# A minibinder against a DUF1801 domain-containing protein from Kocuria

The target, a DUF1801 domain-containing protein from Kocuria, is modelled with this sequence: MPMPKGIGAEDYSARLEPHQRPHLEALRDLSRRVAPHAREVLKWNQPTYVLDDNTTLGMLWNFKHHCSLRFTPEFFAPRQSRVAAAGEGYGAGFIKLPYDRPLPITLLESLMRDRLPDQGA

The starting design is an 88-residue minibinder: MEEFFSKEFKEVVKTPEGKEALKKLEEISDSLGMLAYDVVLQYPNASREQLRKILLDELNMSPEIIDRMLDVILFVRDKYKEYLKRKQ

Predicted starting complex, target first:
């Protein structure tokens, strides 16, 4: 018997509060655009984008007043200055994204594309 | 989960006490290990009362559960700060 699958990922948007949904949906759309072959799974009930080599592109987190795009700390640490220069808040491995501010799409896309495998020279 | 922890935090949670702390948090909710990491790294000097206000404001959890989480989070924060002192 097949196990129920993926219903958590599709159900995730329905569980969001209305004020959270635009940001989280935009981040999901961005993640799929950057990595159309990545698998979207829920880890700890949060959308996680897994690349073909099983590394994680990124993970989305939602809180009451902000959401976050999370990377590994080793990847994110050298990029913190770029995030700070853009005027965005961050923590150890993640960028903070308040629901009452526009998403910095160009910055976020740039960070995600840095995670993608080298395409060669 | 550990791929999302800094090198220093991984050392703390590899200890028997750190593993038990993460287990206690995960028994409350699967996501609380990551939350503990974020709180420990972002608020090294916030008081218990300041953290309590932050967590009550951001999470839909009862004050009783928040207090149980804080007991564990503050223990882990103390161990993390001890580790950093020894490393430095």
């Amino acid at each position: 018997m097949p196990m129920p699958k993926g219903i958590g990922a599709e159900d995730y948007s329905a569980r969001l509060e209305p004020h959270q949904r635009p940001h989280l949906e935009a981040l999901r759309d961005l993640s799929r655009r950057v990595a159309p072959h990545a698998r979207e799974v829920l880890k700890w009930n949060q959308p996680t984008y897994v690349l073909d080599d099983n590394t994680t592109l990124g993970m989305l987190w939602n809180f009451k007043h902000h959401c976050s795009l999370r990377f590994t700390p080793e990847f994110f640490a050298p990029r913190q200055s770029r995030v700070a220069a853009a005027g965005e808040g961050y923590g150890a491995g993640f960028i903070k994204l308040p629901y009452d501010r526009p998403l910095p799409i160009t910055l976020l896309e740039s960070l995600m594309r840095d995670r993608l495998p080298d395409q060669g020279a | 989960m550990e791929e999302f922890f800094s090198k220093e935090f991984k050392e703390v949670v590899k200890t028997p006490e750190g593993k038990e702390a993460l287990k206690k948090l995960e028994e409350i909710s699967d996501s609380l290990g990551m939350l503990a990491y974020d709180v420990v790294l972002q608020y090294p000097n916030a008081s218990r009362e300041q953290l309590r206000k932050i967590l009550l404001d951001e999470l839909n959890m009862s004050p009783e559960i928040i207090d149980r989480m804080l007991d564990v989070i503050l223990f882990v924060r103390d161990k993390y700060k001890e580790y950093l002192k020894r490393k430095q």

The site lies largely on the target's strands and their neighboring loops. There the target offers the aromatic side chains of Trp44, Trp61, Phe63 and Phe94, alongside the positively charged Lys64, Arg70 and Lys96. All structures described here, and every gain, loss or lack of change in binding, are computed rather than measured.

The starting binder meets this surface with three segments. Its N-terminal loop places Met1 and Phe4 against target Trp44, with Phe4 extending to target Thr56, Met59, Arg70 and Phe71. Its helix 3 sets Met34 against target Trp61 and pairs Asp38 with target Arg70. At the end of its helix 4, Asp57, Glu58 and Leu59 meet the target loop from Phe63 to His65.

All mutations are in the binder. Each round is compared with the template, the best design so far, which is initially the starting design.

## Helix 3 and the adjoining loop

Round 1 tests lysine in place of Leu35, and predicted affinity falls relative to the template. Leucine only grazes target Phe63, whereas lysine lies against target Gln46, Trp61 and Phe63 and hydrogen-bonds to the side chain and backbone of target Asn62. Elsewhere, binder Phe5 gains contact with target Trp44 and Trp61, and the backbone of binder Phe4 bonds to target Arg70. However, binder Glu3, Phe4 and Ser31 lose their respective contacts with target Thr56, Trp44 and Trp61. These losses may outweigh the gains in this template, and the mutation is set aside.

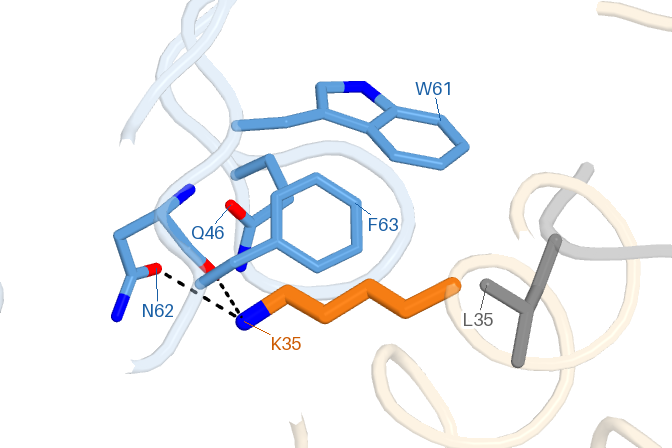
Lysine in place of Leu35 near target Gln46, Trp61, Asn62 and Phe63, with the old side chain gray, the new one orange and target residues blue. Here and below, any dashes link polar atoms that lie close in one sampled model; the discussion ignores those that don't recur across predictions.

In round 2, the mutant with glutamate in place of Gln42 is classed as affinity-reducing in the prediction. Glutamine sits at the edge of contact with target Tyr90, Phe94 and Lys96. Glutamate forms a salt bridge to that lysine, but binder Glu58 loses its hydrogen bond to the backbone of target His65. A surface salt bridge often yields little once both charges have shed water, which may be why this exchange does not displace the template.

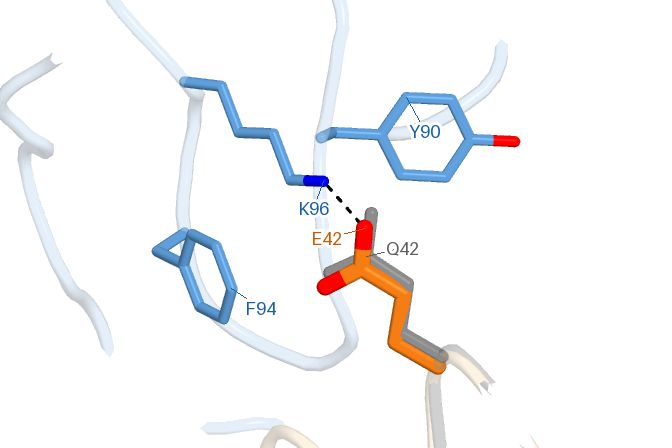
Glutamate in place of Gln42, with target Tyr90, Phe94 and Lys96.

With phenylalanine in place of Tyr43 in round 3, modelled binding holds about steady. Tyrosine makes only marginal contact with target Lys96, and phenylalanine has no persistent partner on the target. The hydroxyl appears to contribute little, and the template keeps its tyrosine.

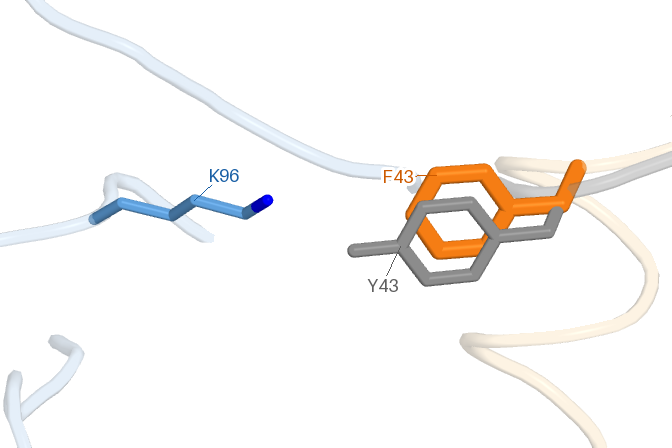
Phenylalanine in place of Tyr43, near target Lys96.

Round 4 swaps in phenylalanine in place of Met34, and the design ends up a far weaker predicted binder. Methionine nestles against target Trp61 and Arg70, but the variant cannot be placed reliably on the target, so its contacts are unknown. A rigid ring may be unable to follow a surface that the flexible methionine fits. Met34 stays.

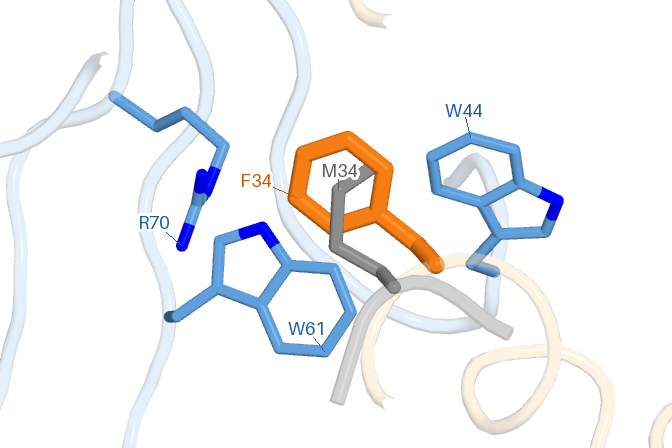
Phenylalanine in place of Met34, with target Trp44, Trp61 and Arg70.

## The N-terminal loop and the surface around target Arg70

For glutamine in place of Glu3 in round 5, predicted affinity is severely compromised. Glutamate hydrogen-bonds to target Thr56, while the glutamine variant has no dependable binding geometry. Since glutamine is similar in size and can also form hydrogen bonds, the missing negative charge is a plausible cause at a site rich in basic residues. The template is unchanged.

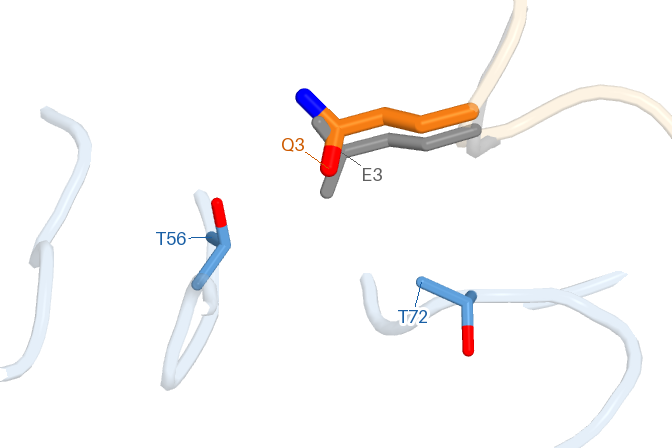
Glutamine in place of Glu3, beside target Thr56 and Thr72.

For the round 6 variant, with isoleucine in place of Asp38, computed affinity falls sharply. Aspartate forms a salt bridge with target Arg70 and rests against target Phe94. Isoleucine cannot pair with arginine, and the variant's position on the target becomes uncertain. Added hydrophobic bulk seems a poor replacement for the ion pair, and it is not kept.

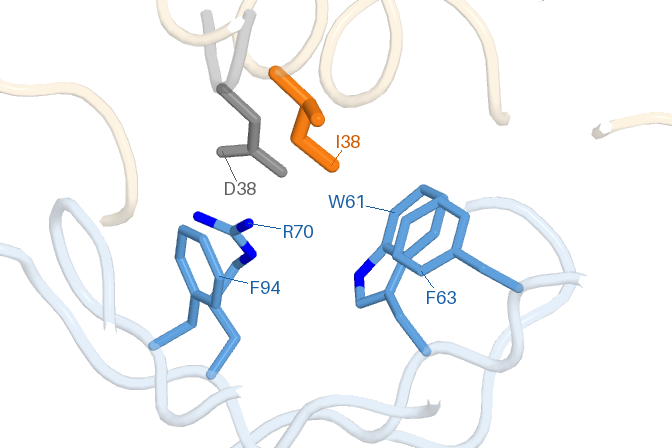
Isoleucine in place of Asp38, among target Trp61, Phe63, Arg70 and Phe94.

The round 7 mutant, with leucine in place of Met1, is predicted to be strongly affinity-reducing. Methionine lies against target Trp44, and no trustworthy complex emerges with leucine. Both residues are hydrophobic, so the difference may lie in methionine's longer, unbranched chain or in the favorable contact that sulfur can make with an aromatic ring. The template retains Met1.

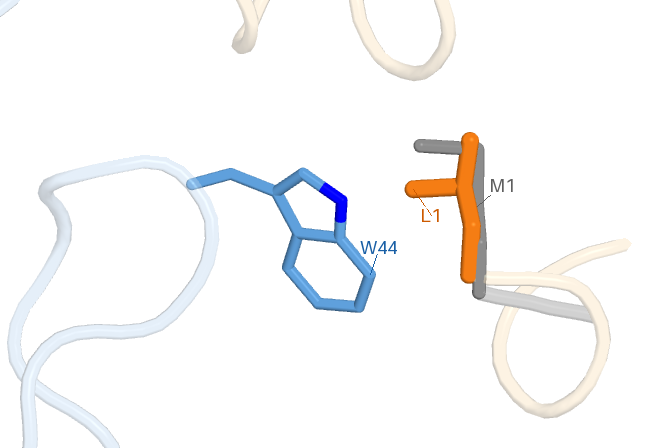
Leucine in place of Met1, next to target Trp44.

With serine in place of Asp38 in round 8, modelled binding deteriorates greatly. Serine is polar, but it lacks the charge that pairs aspartate with target Arg70 and offers less surface to target Phe94. The variant has no well-defined placement and is discarded. Together with the isoleucine result, this suggests that the present template depends on the salt bridge.

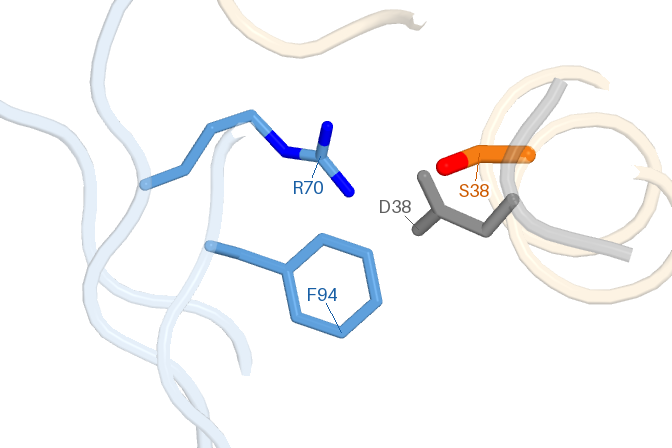
Serine in place of Asp38, with the variant laid onto the template's pose beside target Arg70 and Phe94.

Round 9 puts proline in place of Ser6, leaving a design expected to bind far more weakly. Serine only brushes target Pro73, and the proline variant cannot be positioned with confidence, so the contacts do not explain the size of the loss. Proline may restrict the N-terminal loop in a way that this template accommodates poorly. Ser6 remains.

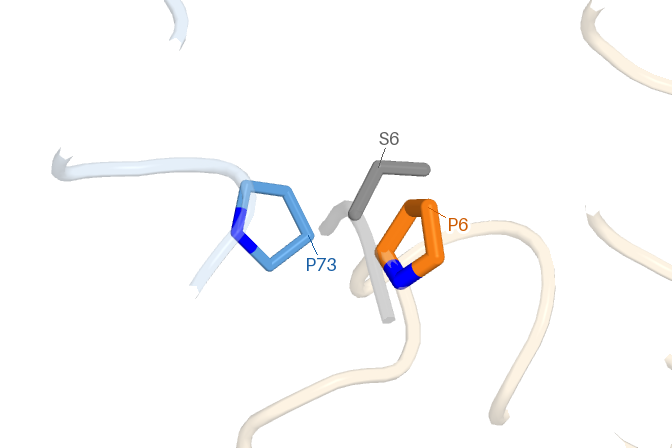
Proline in place of Ser6, near target Pro73.

## The entry to helix 3 and the aromatic surface

For proline in place of Asp30 in round 10, predicted affinity is improved. Both residues contact target Trp44, but proline presents a nonpolar ring where aspartate presents a charge. Binder Met34 now also reaches that tryptophan, and the backbone of binder Asp57 gains a hydrogen bond to target Lys64. Proline may suit the aromatic neighbor better, or it may steady the loop leading into helix 3. This variant becomes the template.

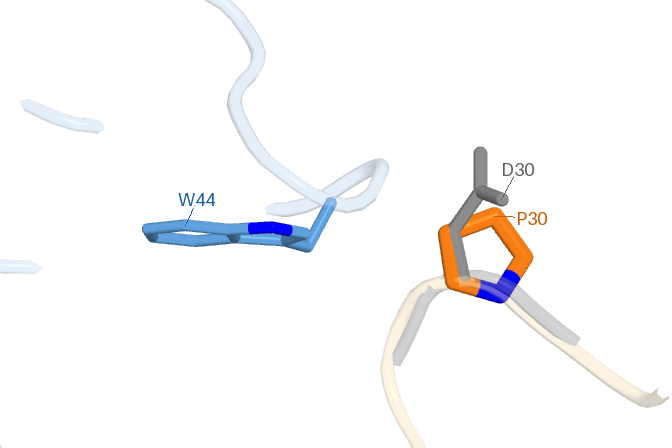
Proline in place of Asp30, beside target Trp44.

Round 11 combines glycine in place of Ser31, lysine in place of Leu35 and serine in place of Asp38, and computed affinity rises. Position 31 gives up its contact with target Trp61 and only skims target Trp44 and Asn45. Lys35 reaches well beyond leucine's slight contact, lying along target Trp61, Asn62 and Phe63 and hydrogen-bonding to the asparagine. Position 38 loses both the salt bridge to target Arg70 and the contact with target Phe94.

Other contacts shift as well. Binder Met1 gains target Met59, binder Phe5 gains target Trp44, and the backbone of binder Phe4 bonds to target Arg70. Binder Glu3, Pro30 and Met34 let go of target Thr56, Trp44 and Arg70, respectively. Lys35 and Ser38 are each unfavorable alone in the starting design, so their effects appear to depend on their neighbors, perhaps because a rearranged interface no longer needs the salt bridge. No single mutation can take the credit, and all three enter the template.

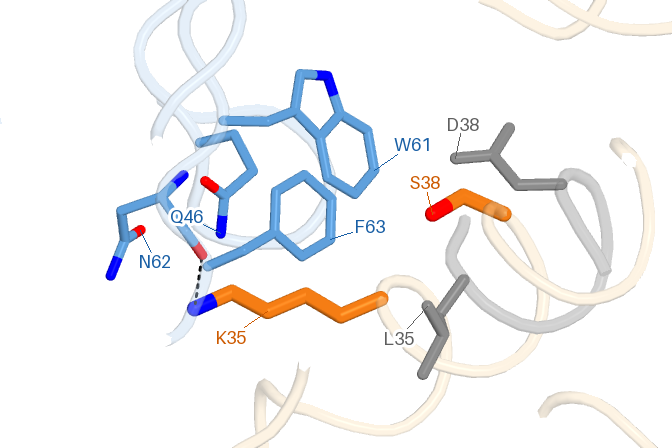
Lysine in place of Leu35 and serine in place of Asp38, with the old binder laid onto the new pose near target Gln46, Trp61, Asn62 and Phe63.

Round 12 returns to phenylalanine in place of Met34, and the prediction classes this mutant as strongly affinity-reducing. Methionine now spans target Trp44 and Trp61, whereas phenylalanine keeps only the former. Binder Lys35 also loses its packing against target Asn62. The ring fares poorly in both templates tested, which supports the inference that this position needs a flexible side chain able to reach target Trp61. Methionine is retained.

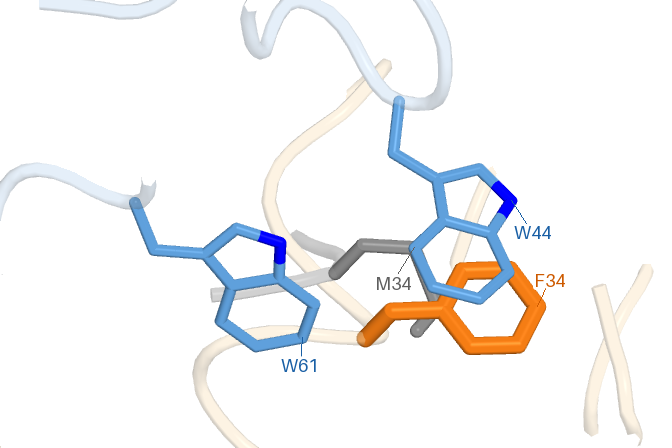
Phenylalanine in place of Met34, with target Trp44 and Trp61.

Round 13 introduces valine in place of Phe4, glutamate in place of Val39 and threonine in place of Leu59, and modelled binding deteriorates steeply. Phe4 covers target Thr56, Met59, Arg70, Phe71 and Thr72, while valine touches only the arginine and loses the backbone hydrogen bond to it. Glu39 still meets target Phe63 but brings a charge to the ring, and Thr59 leaves that ring altogether. Binder Phe5 and Phe9 also lose contact with target Arg70 and Trp44, respectively. Reduced hydrophobic coverage is the likely cause, although the individual effects cannot be separated. None of these mutations is kept.

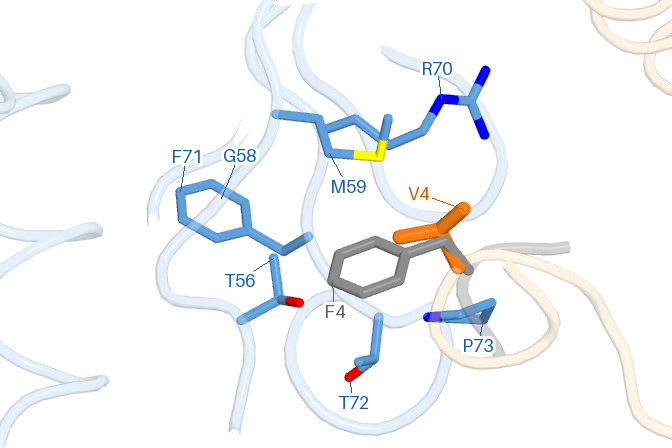
Valine in place of Phe4, with target residues including Thr56, Met59, Arg70, Phe71 and Thr72.

Swapping in proline in place of Leu59 in round 14 produces a much weaker predicted binder. Leucine rests on target Phe63, and the proline variant yields no reliable bound arrangement. Proline has a shorter reach and lacks a backbone amide hydrogen, so it may both uncover the ring and distort the turn after helix 4. The template keeps Leu59.

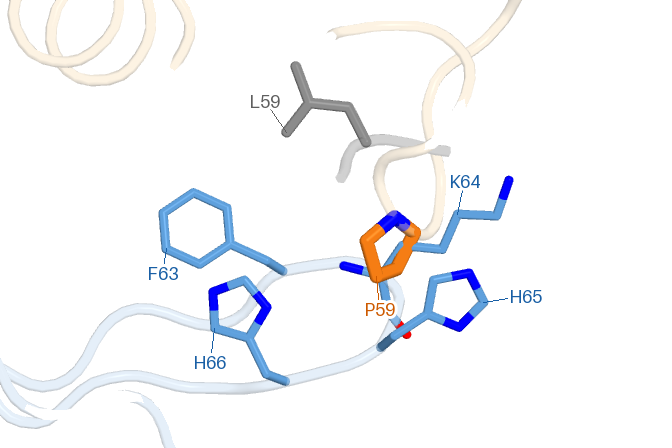
Proline in place of Leu59, with the variant laid onto the template's pose near target Phe63, Lys64, His65 and His66.

For glutamate in place of Leu32 in round 15, computed affinity is improved. Leucine has no lasting contact with the target, and glutamate only just reaches target Gln46. Farther away, the backbone of binder Leu59 gains a hydrogen bond to target Lys64. The local contact explains little, though a charged residue may suit this loop position better than a hydrophobic one with no target partner. Glu32 is carried forward.

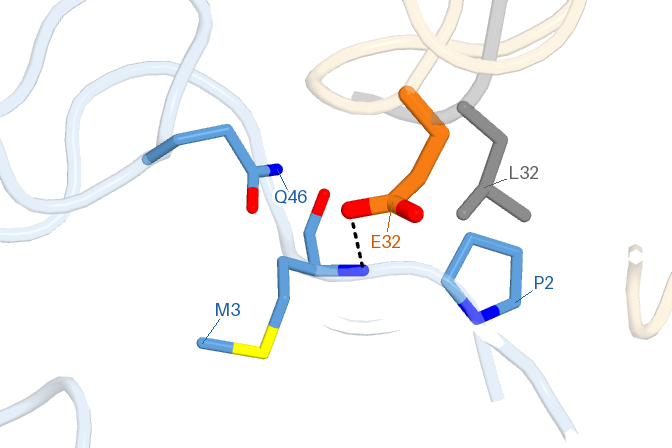
Glutamate in place of Leu32, with target Pro2, Met3 and Gln46.

## Helix 2 and positions across the binding face

For the round 16 variant, with arginine in place of Lys24, predicted affinity stays roughly level. Neither side chain makes a sustained contact with the target from this position in helix 2, and both are positively charged. The result fits a conservative change outside the interface, and the template keeps lysine.

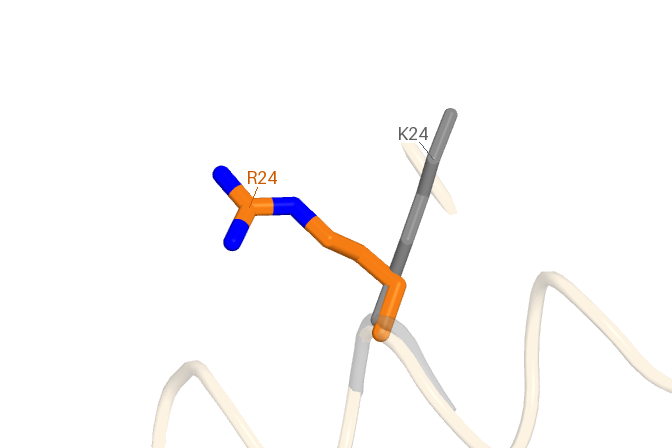
Arginine in place of Lys24, with no target residue close enough to be drawn.

The round 17 mutant carries glutamine in place of Met1, lysine in place of Ser38 and glutamate in place of Asp57, and its predicted class is strongly affinity-reducing. In the template, Met1 contacts target Lys43, Trp44, Thr48 and Met59, Ser38 sits against target Trp61, and Asp57 lightly touches target Lys64 and His65. The variant's placement is too uncertain to assign new contacts. Glutamine may weaken the nonpolar packing at the N terminus, and lysine may bring unwelcome bulk and charge near target Arg70, but neither effect is isolated. The template stands.

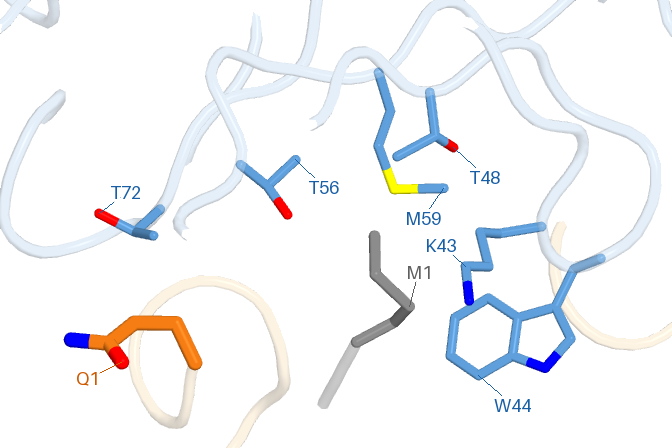
Glutamine in place of Met1, with the variant laid onto the template's pose near target residues including Lys43, Trp44, Thr48 and Met59.

With tyrosine in place of Ser38 in round 18, modelled binding deteriorates by a wide margin. Tyrosine preserves serine's contact with target Trp61, adds packing against target Phe63 and Arg70, and hydrogen-bonds to the arginine. These added contacts do not account for the result. One possibility is that the large ring crowds a space better suited to a short polar residue. Serine stays.

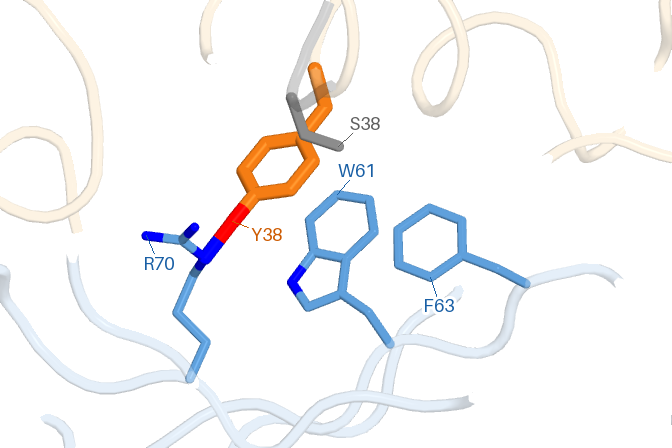
Tyrosine in place of Ser38, among target Trp61, Phe63 and Arg70.

Round 19 again puts proline in place of Ser6, and the design ends up a stronger predicted binder. Serine has no stable target contact in this template, while proline lightly touches target Pro73 and Ala92. Binder Phe4 loses a contact with target Gly58, so the contacts offer no clear explanation. The contrast with round 9 suggests that proline's restricted backbone suits the N-terminal loop only after the interface has rearranged. The mutation is adopted.

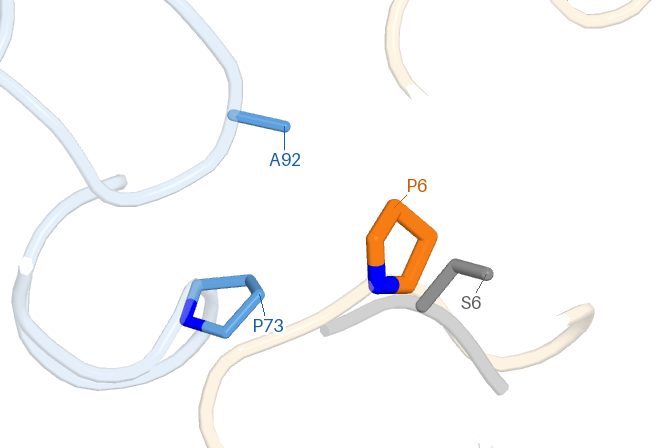
Proline in place of Ser6, near target Pro73 and Ala92.

## The complete interface

The round 19 design is the best overall, and it is predicted to bind far better than the starting design. It carries the new residues Pro6, Pro30, Gly31, Glu32, Lys35 and Ser38, and its interface is modelled with confidence.

Its sequence is: MEEFFPKEFKEVVKTPEGKEALKKLEEISPGEGMKAYSVVLQYPNASREQLRKILLDELNMSPEIIDRMLDVILFVRDKYKEYLKRKQ

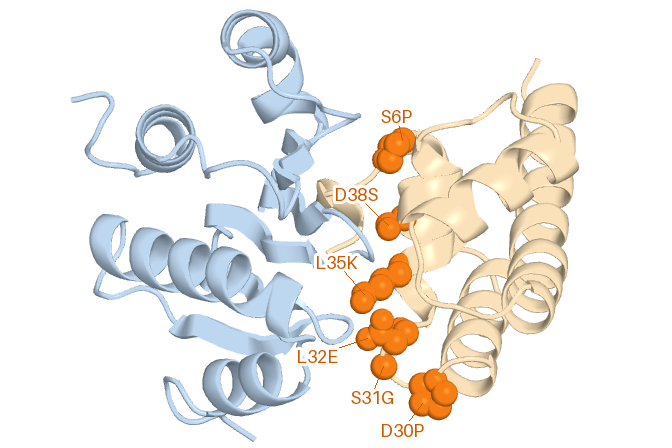
The whole final complex, with the target pale blue, the binder pale orange and the side chains that differ from the start shown as orange spheres.

The predictions favor a binder that covers the target's aromatic surface with closely fitting nonpolar side chains. In the binder's N-terminal loop, Met1 lies against target Trp44 and Met59, Phe4 fills the patch around target Arg70 and Phe71, and Phe5 meets target Trp44 and Trp61. The flexible Met34 of the binder spans the same tryptophans, while its Val39 and Leu59 cover target Phe63.

Polar contacts surround this core. Binder Lys35 hydrogen-bonds to the backbone of target Asn62, and binder Lys10 and Glu58 form salt bridges with target Glu74 and Lys96, respectively. The binder backbone at the end of helix 4 bonds to target Lys64. The predictions prefer glutamate to glutamine at binder position 3, at least in the starting design, and to leucine at position 32. At position 38 they favor a short polar residue: aspartate in the starting interface, or serine when accompanied by Pro30, Gly31 and Lys35.

The predictions disfavor leucine at binder position 1, phenylalanine at 34, glutamate at 42, bulky residues at 38 and proline at 59, as well as the combined loss of the hydrophobic Phe4, Val39 and Leu59. Lys35, Ser38 and Pro6 are each unfavorable alone in the starting design, so the predictions support them only as parts of the rearranged interface.